Side-chain replacements in a minibinder for a Rhizobium DUF6894 protein

The target is a DUF6894 domain-containing protein from Rhizobium.

Target sequence: MPRFCFNVASGTGTVVDPEGSQLATIEDAGREAVQDERALMSQAVLSGKDTSARKIHIYDEQGTLLLIVPFADTITSAE

Starting binder: ESARERFKRIAREVARKQRDRLGLESEEEIERAVEELYRRFRHLPPLSSFGIRLLVYRYLFPDKEPEEIERLINQ

Predicted complex (target, then binder):
Amino acid sequence: MPRFCFNVASGTGTVVDPEGSQLATIEDAGREAVQDERALMSQAVLSGKDTSARKIHIYDEQGTLLLIVPFADTITSAE
Amino acid sequence: ESARERFKRIAREVARKQRDRLGLESEEEIERAVEELYRRFRHLPPLSSFGIRLLVYRYLFPDKEPEEIERLINQ
């Protein structure tokens, strides 16, 4: 089963996922990234922080960048 | 590995790594902390292992700056 690393990129740097996760497909990894991002943003808002400028960069085990999921893309304006 | 098993595995790793900062003096206290974390977050959809790690660190250390949390994760 493929392994994917979910590195979190911001304007100041990247937090590297040291372990990665085994998932069947890149589509599965993308869905988990969306869920990660929404959970992290929700928690940040409770602390008065806006982290929506961050992104998750999903890499395979070979170090190939497969997908970028911006935090902001997982939410929409409510009006 | 189920979503429950994944969450608890990561939560336990964090609790053990940070036990001195958290004041956890026994395995019983570590397991109690893991159960409390799970109860708090069990309603969430499945997260990645790294997503869980970030979430748990933010919850346990709400007053630490994001950069400090990142350093704790990578030490």
């Amino acid at each position: 089963m493929p392994r994917f690393c979910f590195n979190v990129a911001s304007g100041t740097g990247t937090v590297v996922d040291p372990e990665g996760s085994q998932l069947a497909t890149i589509e599965d990894a993308g869905r988990e990234a969306v869920q990660d991002e929404r959970a992290l943003m929700s928690q940040a808002v409770l602390s008065g922080k806006d982290t929506s400028a961050r992104k998750i960069h999903i890499y395979d085990e070979q170090g190939t960048l497969l997908l970028i999921v911006p935090f902001a893309d997982t939410i929409t304006s409510a009006e | 590995e189920s979503a429950r098993e994944r969450f608890k595995r990561i939560a336990r790793e964090v609790a053990r790594k940070q036990r001195d900062r958290l004041g956890l003096e026994s395995e019983e206290e570590i397991e109690r902390a893991v159960e409390e974390l799970y109860r708090r977050f069990r309603h969430l959809p499945p997260l990645s292992s790294f997503g869980i790690r970030l979430l748990v660190y933010r919850y346990l250390f709400p007053d630490k700056e994001p950069e400090e949390i990142e350093r704790l994760i990578n030490q």

Every structure and every effect on binding here is a computational prediction, not a measurement.

Q: How does a candidate with tryptophan in place of the binder's Ser48 compare with the starting design, our first parent?

A: Its predicted affinity falls short. Ser48, in a loop, rests against the target's Phe6 and hydrogen-bonds to Asp36. Tryptophan keeps only the backbone bond to Asp36 and reaches the target's Ser21, Leu23 and Glu32 as the binder shifts. The site probably suits a small polar group.

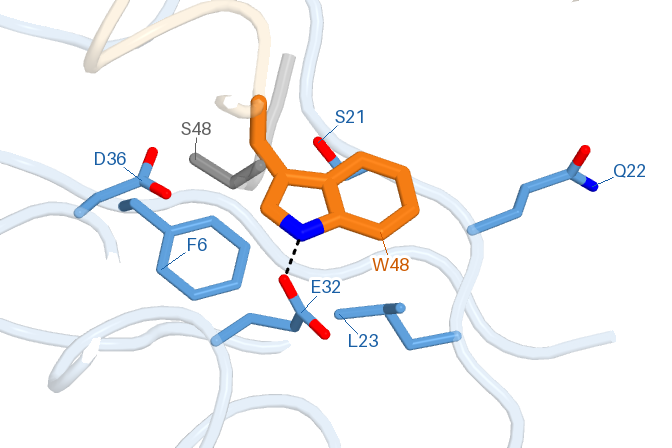
Tryptophan in place of Ser48, with the old side chain gray, the new one orange, and target residues including Phe6, Glu32 and Asp36 blue. Each close-up shows one of several predicted models, with close polar atoms joined by dashes; some don't hold up in repeat predictions, and the text doesn't count them.

Q: Would histidine in place of Ser49 bind better or worse than the parent?

A: Far worse, by prediction. This helix 3 serine only grazes the target's Ser21, yet with histidine the binder cannot be placed reliably. There may be too little room for a ring.

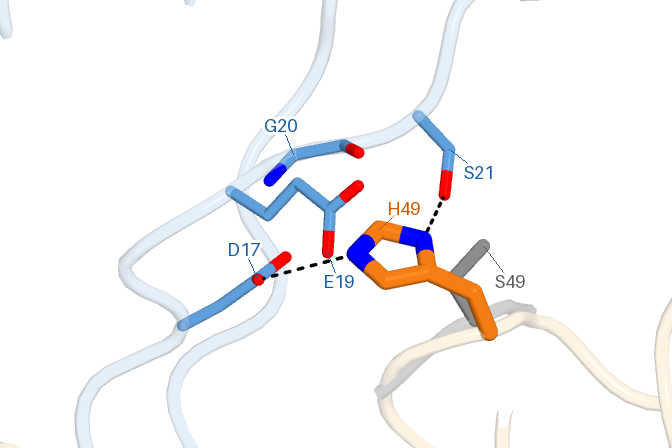
Histidine in place of Ser49, near the target's Asp17, Glu19 and Ser21.

Q: Up, down or flat: binding with arginine in place of Asn74?

A: Flat, as modelled. Asn74 in helix 4 brushes the target's Val15 and Val16, and arginine finds no lasting partner, so little seems to be at stake. The parent stays.

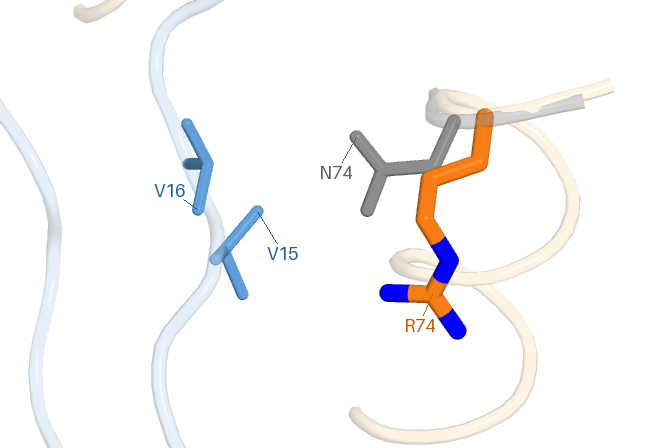
Arginine in place of Asn74, near the target's Val15 and Val16.

Q: How does glycine in place of Pro46 compare with the parent?

A: It is predicted to outperform it. The loop proline makes a backbone hydrogen bond to the target's Gln35, whereas glycine only skims Gln35 and Glu32, and the binder's Pro45 and Leu47 lose contacts too. These losses don't explain the gain, though a more flexible loop might. Gly46 is carried forward.

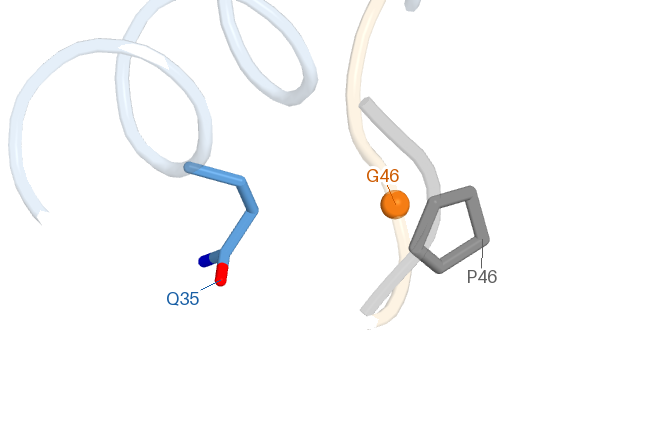
Glycine in place of Pro46, beside the target's Gln35.

Q: Would a candidate with glutamine in place of Leu55 bind the target better or worse than the parent?

A: Much worse, in the computation. Leu55 in helix 3 lies against the target's Ala39, Leu40 and Gln43. Glutamine adds a hydrogen bond to the backbone of Ala39 but loses Gln43. A polar amide is probably a poor match for this largely nonpolar stretch of target helix.

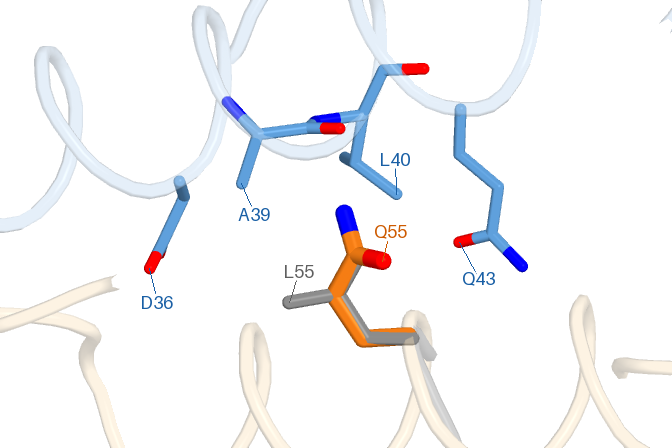
Glutamine in place of Leu55, with the target's Ala39, Leu40 and Gln43.

Q: Does binding go up, go down or stay flat with lysine in place of Leu47?

A: Predicted binding goes sharply down. The loop leucine leans on the target's Gln35, and lysine leaves no dependable model of the complex. Its charge may be unwelcome, but there are no new contacts to judge from.

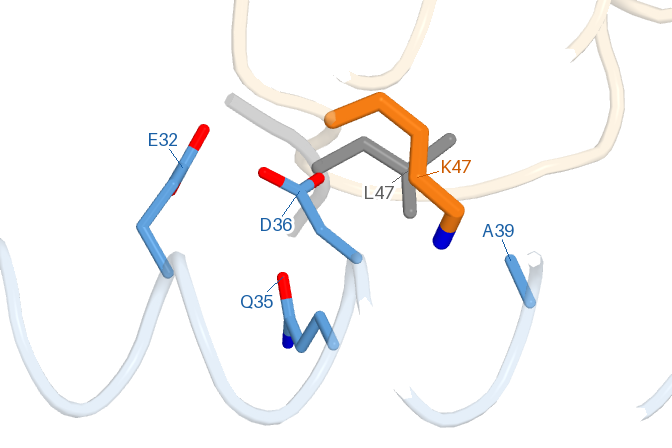
Lysine in place of Leu47, with the target's Glu32, Gln35 and Asp36.

Q: How does proline in place of Arg40 measure up to the parent?

A: It is expected to fall short. Arg40 in helix 2 hardly reaches the target's Leu46, and proline makes no stable contact, although the binder's Pro45 and Leu47 regain theirs. The cost may be internal, since proline lacks the backbone NH that helices use for hydrogen bonding.

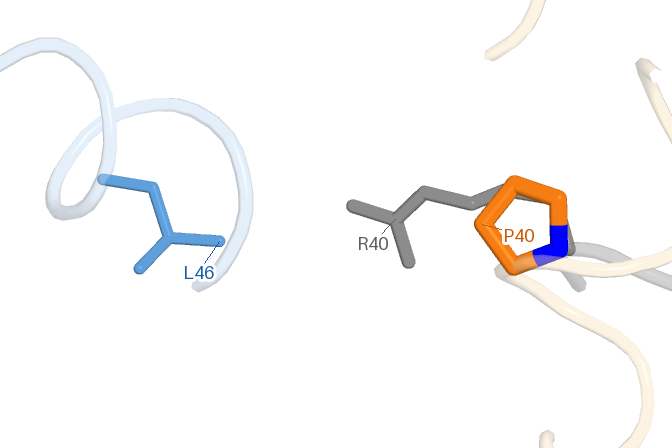
Proline in place of Arg40, near the target's Leu46.

Q: Would a candidate with aspartate in place of Phe50 bind better or worse?

A: Far worse, the model says. From helix 3, Phe50 spreads across the target's Phe6 and the run from Val15 to Pro18. With aspartate, the binder's position becomes uncertain. Giving up that packing while bringing a negative charge near the target's Asp17 is a plausible cause.

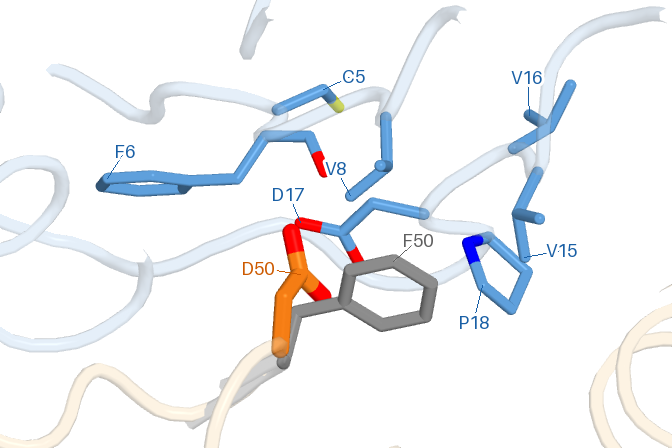
Aspartate in place of Phe50, overlaid on the parent's pose, with the target's Phe6, Val15 and Asp17.

Q: Up, down or flat: binding with tyrosine in place of Leu47?

A: Steeply down, by prediction. Leucine's contact with the target's Gln35 again gives way to an unreliable complex. With both lysine and tyrosine faring badly, this loop position appears to prefer a compact aliphatic side chain.

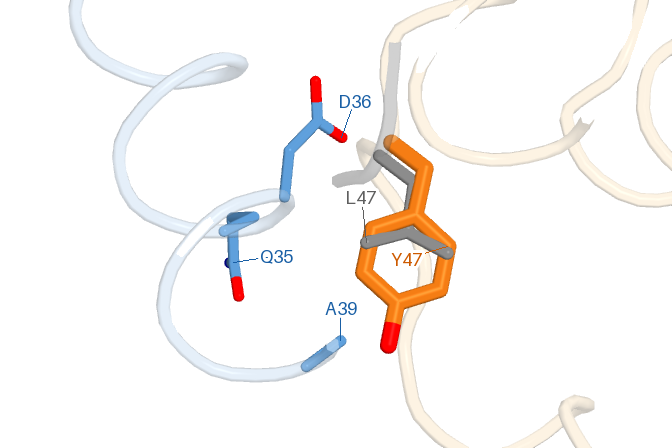
Tyrosine in place of Leu47, with the target's Gln35, Asp36 and Ala39.

Q: How does glutamine in place of Phe50 compare with the parent?

A: Its computed affinity is better. Glutamine keeps the ring's contacts with the target's Phe6 and Asp17 and adds hydrogen bonds to the backbones of Phe6 and Val15, both in strands. Unlike aspartate, it is neutral, reaches further and can donate hydrogen bonds, which may explain their different fates. Although the binder's Leu55 loses some contacts, this candidate becomes the parent.

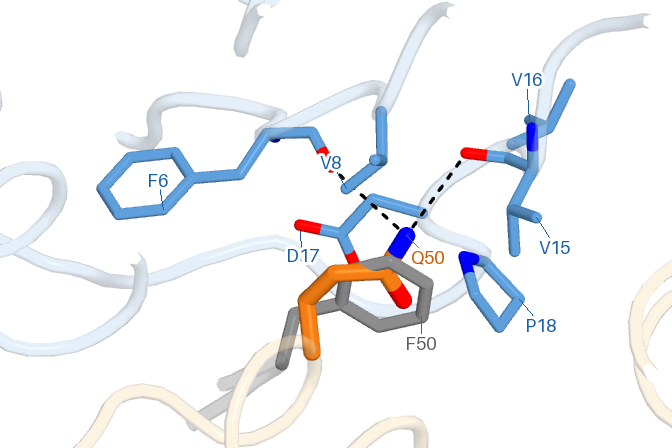
Glutamine in place of Phe50, with the target's Phe6, Val15 and Asp17.

Q: Would aspartate in place of Ser49 bind better or worse?

A: The prediction is far worse. In this parent, Ser49 hydrogen-bonds to the target's Glu19. Aspartate yields no trustworthy arrangement and would probably repel that glutamate. Taken with histidine, it suggests a site for something small and uncharged.

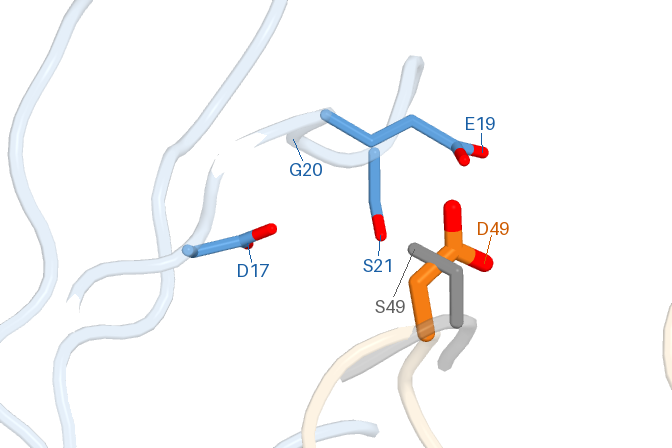
Aspartate in place of Ser49, overlaid on the parent's pose, with the target's Asp17, Glu19 and Ser21.

Q: Is binding up, down or flat with methionine in place of Leu54?

A: Predicted binding is flat. Leu54 in helix 3 nestles against the target's Val15 and Leu40; methionine keeps both and adds Val8. This hydrophobic patch seems to accept either, and leucine stays.

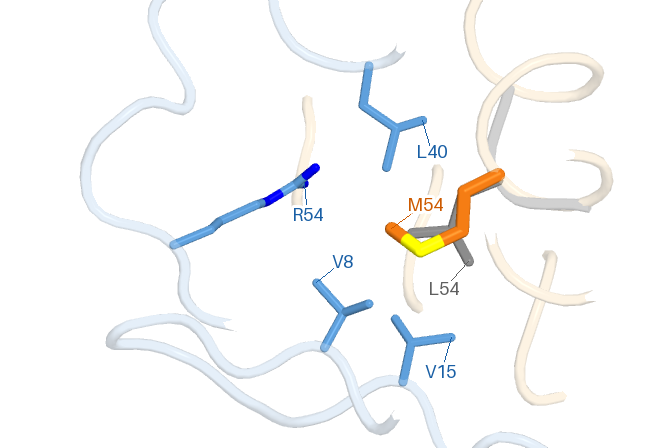
Methionine in place of Leu54, with the target's Val8, Val15 and Leu40.

Q: How does tryptophan in place of Arg53 stand against the parent?

A: It falls far short in modelled affinity. Arg53 in helix 3 lies along the target's Pro18, while tryptophan hydrogen-bonds to Glu19 instead. Some contacts appear elsewhere, but the binder's Glu67 and Glu70 let go of the target's Thr12, and Glu70 also loses Ser10. The bulky ring may disturb how helix 4 sits.

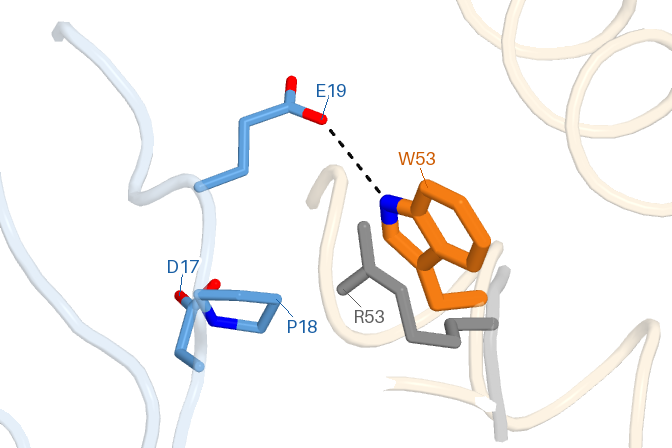
Tryptophan in place of Arg53, with the target's Asp17, Pro18 and Glu19.

Q: Would glutamine in place of Tyr59 bind better or worse?

A: Neither; it is predicted to be about the same. This helix 3 position loses most of its contact with the target's Gln43. The binder's Leu55 recovers contacts while Phe41, Pro45 and Leu47 shed some, so the changes may cancel. Tyrosine stays.

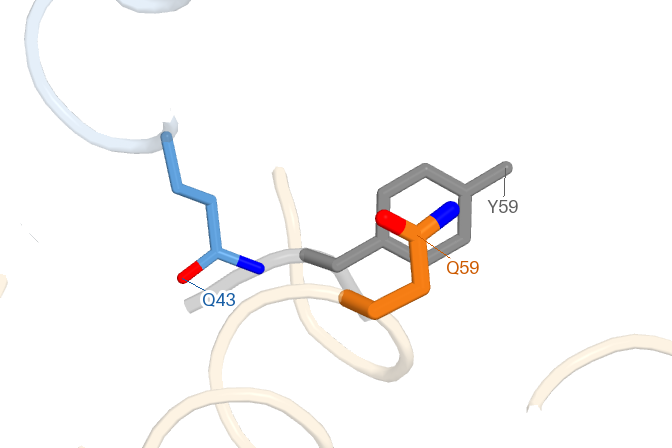
Glutamine in place of Tyr59, beside the target's Gln43.

Q: Up, down or flat: binding with serine in place of Leu55?

A: Far down, as computed. Leucine presses against the target's Gln43, whereas serine scarcely reaches it or Leu40, and the binder's Ser49, Tyr59 and Glu70 also lose contacts. As with glutamine here, the likely problem is the loss of a hydrophobic side chain.

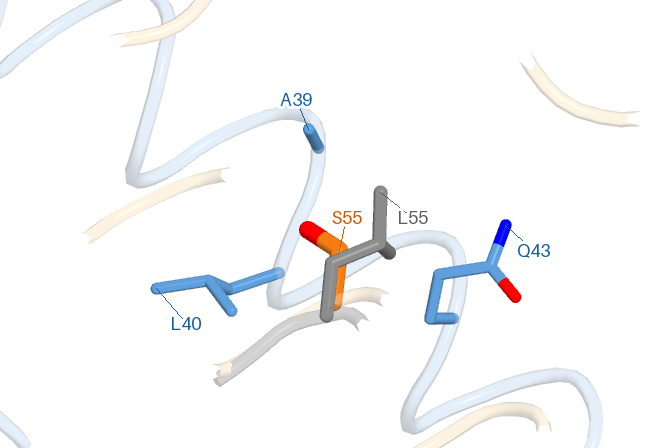
Serine in place of Leu55, with the target's Ala39, Leu40 and Gln43.

Q: How does tyrosine in place of Arg58 compare with the parent?

A: It is predicted to bind better. Arg58 in helix 3 meets only the target's Gln43, while tyrosine also covers Leu40, Ala44 and Thr51. The binder's Glu65 and Pro66 now reach the target's Lys49 and Thr51, respectively. A broad ring probably suits this partly nonpolar surface, and Tyr58 is kept.

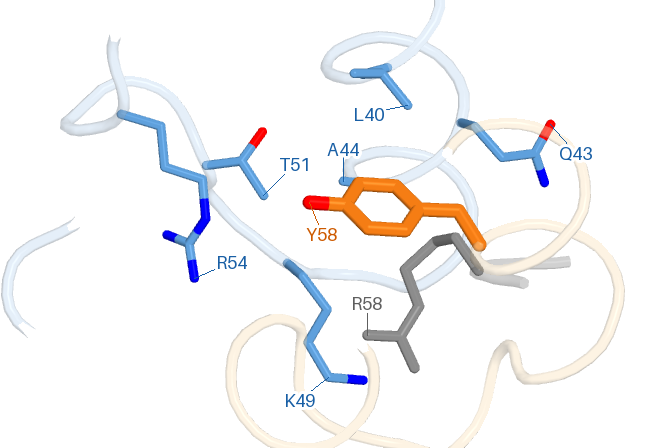
Tyrosine in place of Arg58, with the target's Leu40, Gln43, Ala44 and Thr51.

The best design of the series combines Gly46, Gln50 and Tyr58. Its predicted binding is far better than that of the start, and its interface is modelled with confidence.

Final binder: ESARERFKRIAREVARKQRDRLGLESEEEIERAVEELYRRFRHLPGLSSQGIRLLVYYYLFPDKEPEEIERLINQ

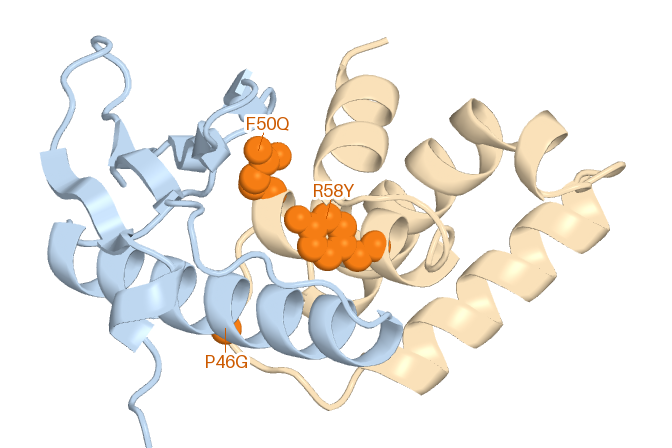
The whole final complex, with the target pale blue, the binder pale orange and the side chains that differ from the start as orange spheres.

So what does this target want? The predictions favor an interface carried by the binder's helix 3 and the loop before it, supported by helix 4, where Glu67 and Glu70 form salt bridges with the target's Arg54. In the loop, they favor glycine over proline at 46, leucine at 47, and a small hydrogen-bonding serine at 48 facing the target's Asp36. In helix 3, they favor serine at 49, a neutral amide at 50 to bond with the target's strand backbone, and arginine over tryptophan at 53. Around the target's Leu40 and Gln43 they favor nonpolar packing, from leucine or methionine at binder position 54, leucine at 55 and tyrosine at 58. Binder positions 59 and 74 each tolerate the one replacement tried.

In the binder, the predictions argue against bulky rings at 47, 48, 49 and 53, lysine at 47, polar side chains at 55, proline at 40 in helix 2, and negative charge at 49 or 50, close to the target's acidic Asp17 and Glu19.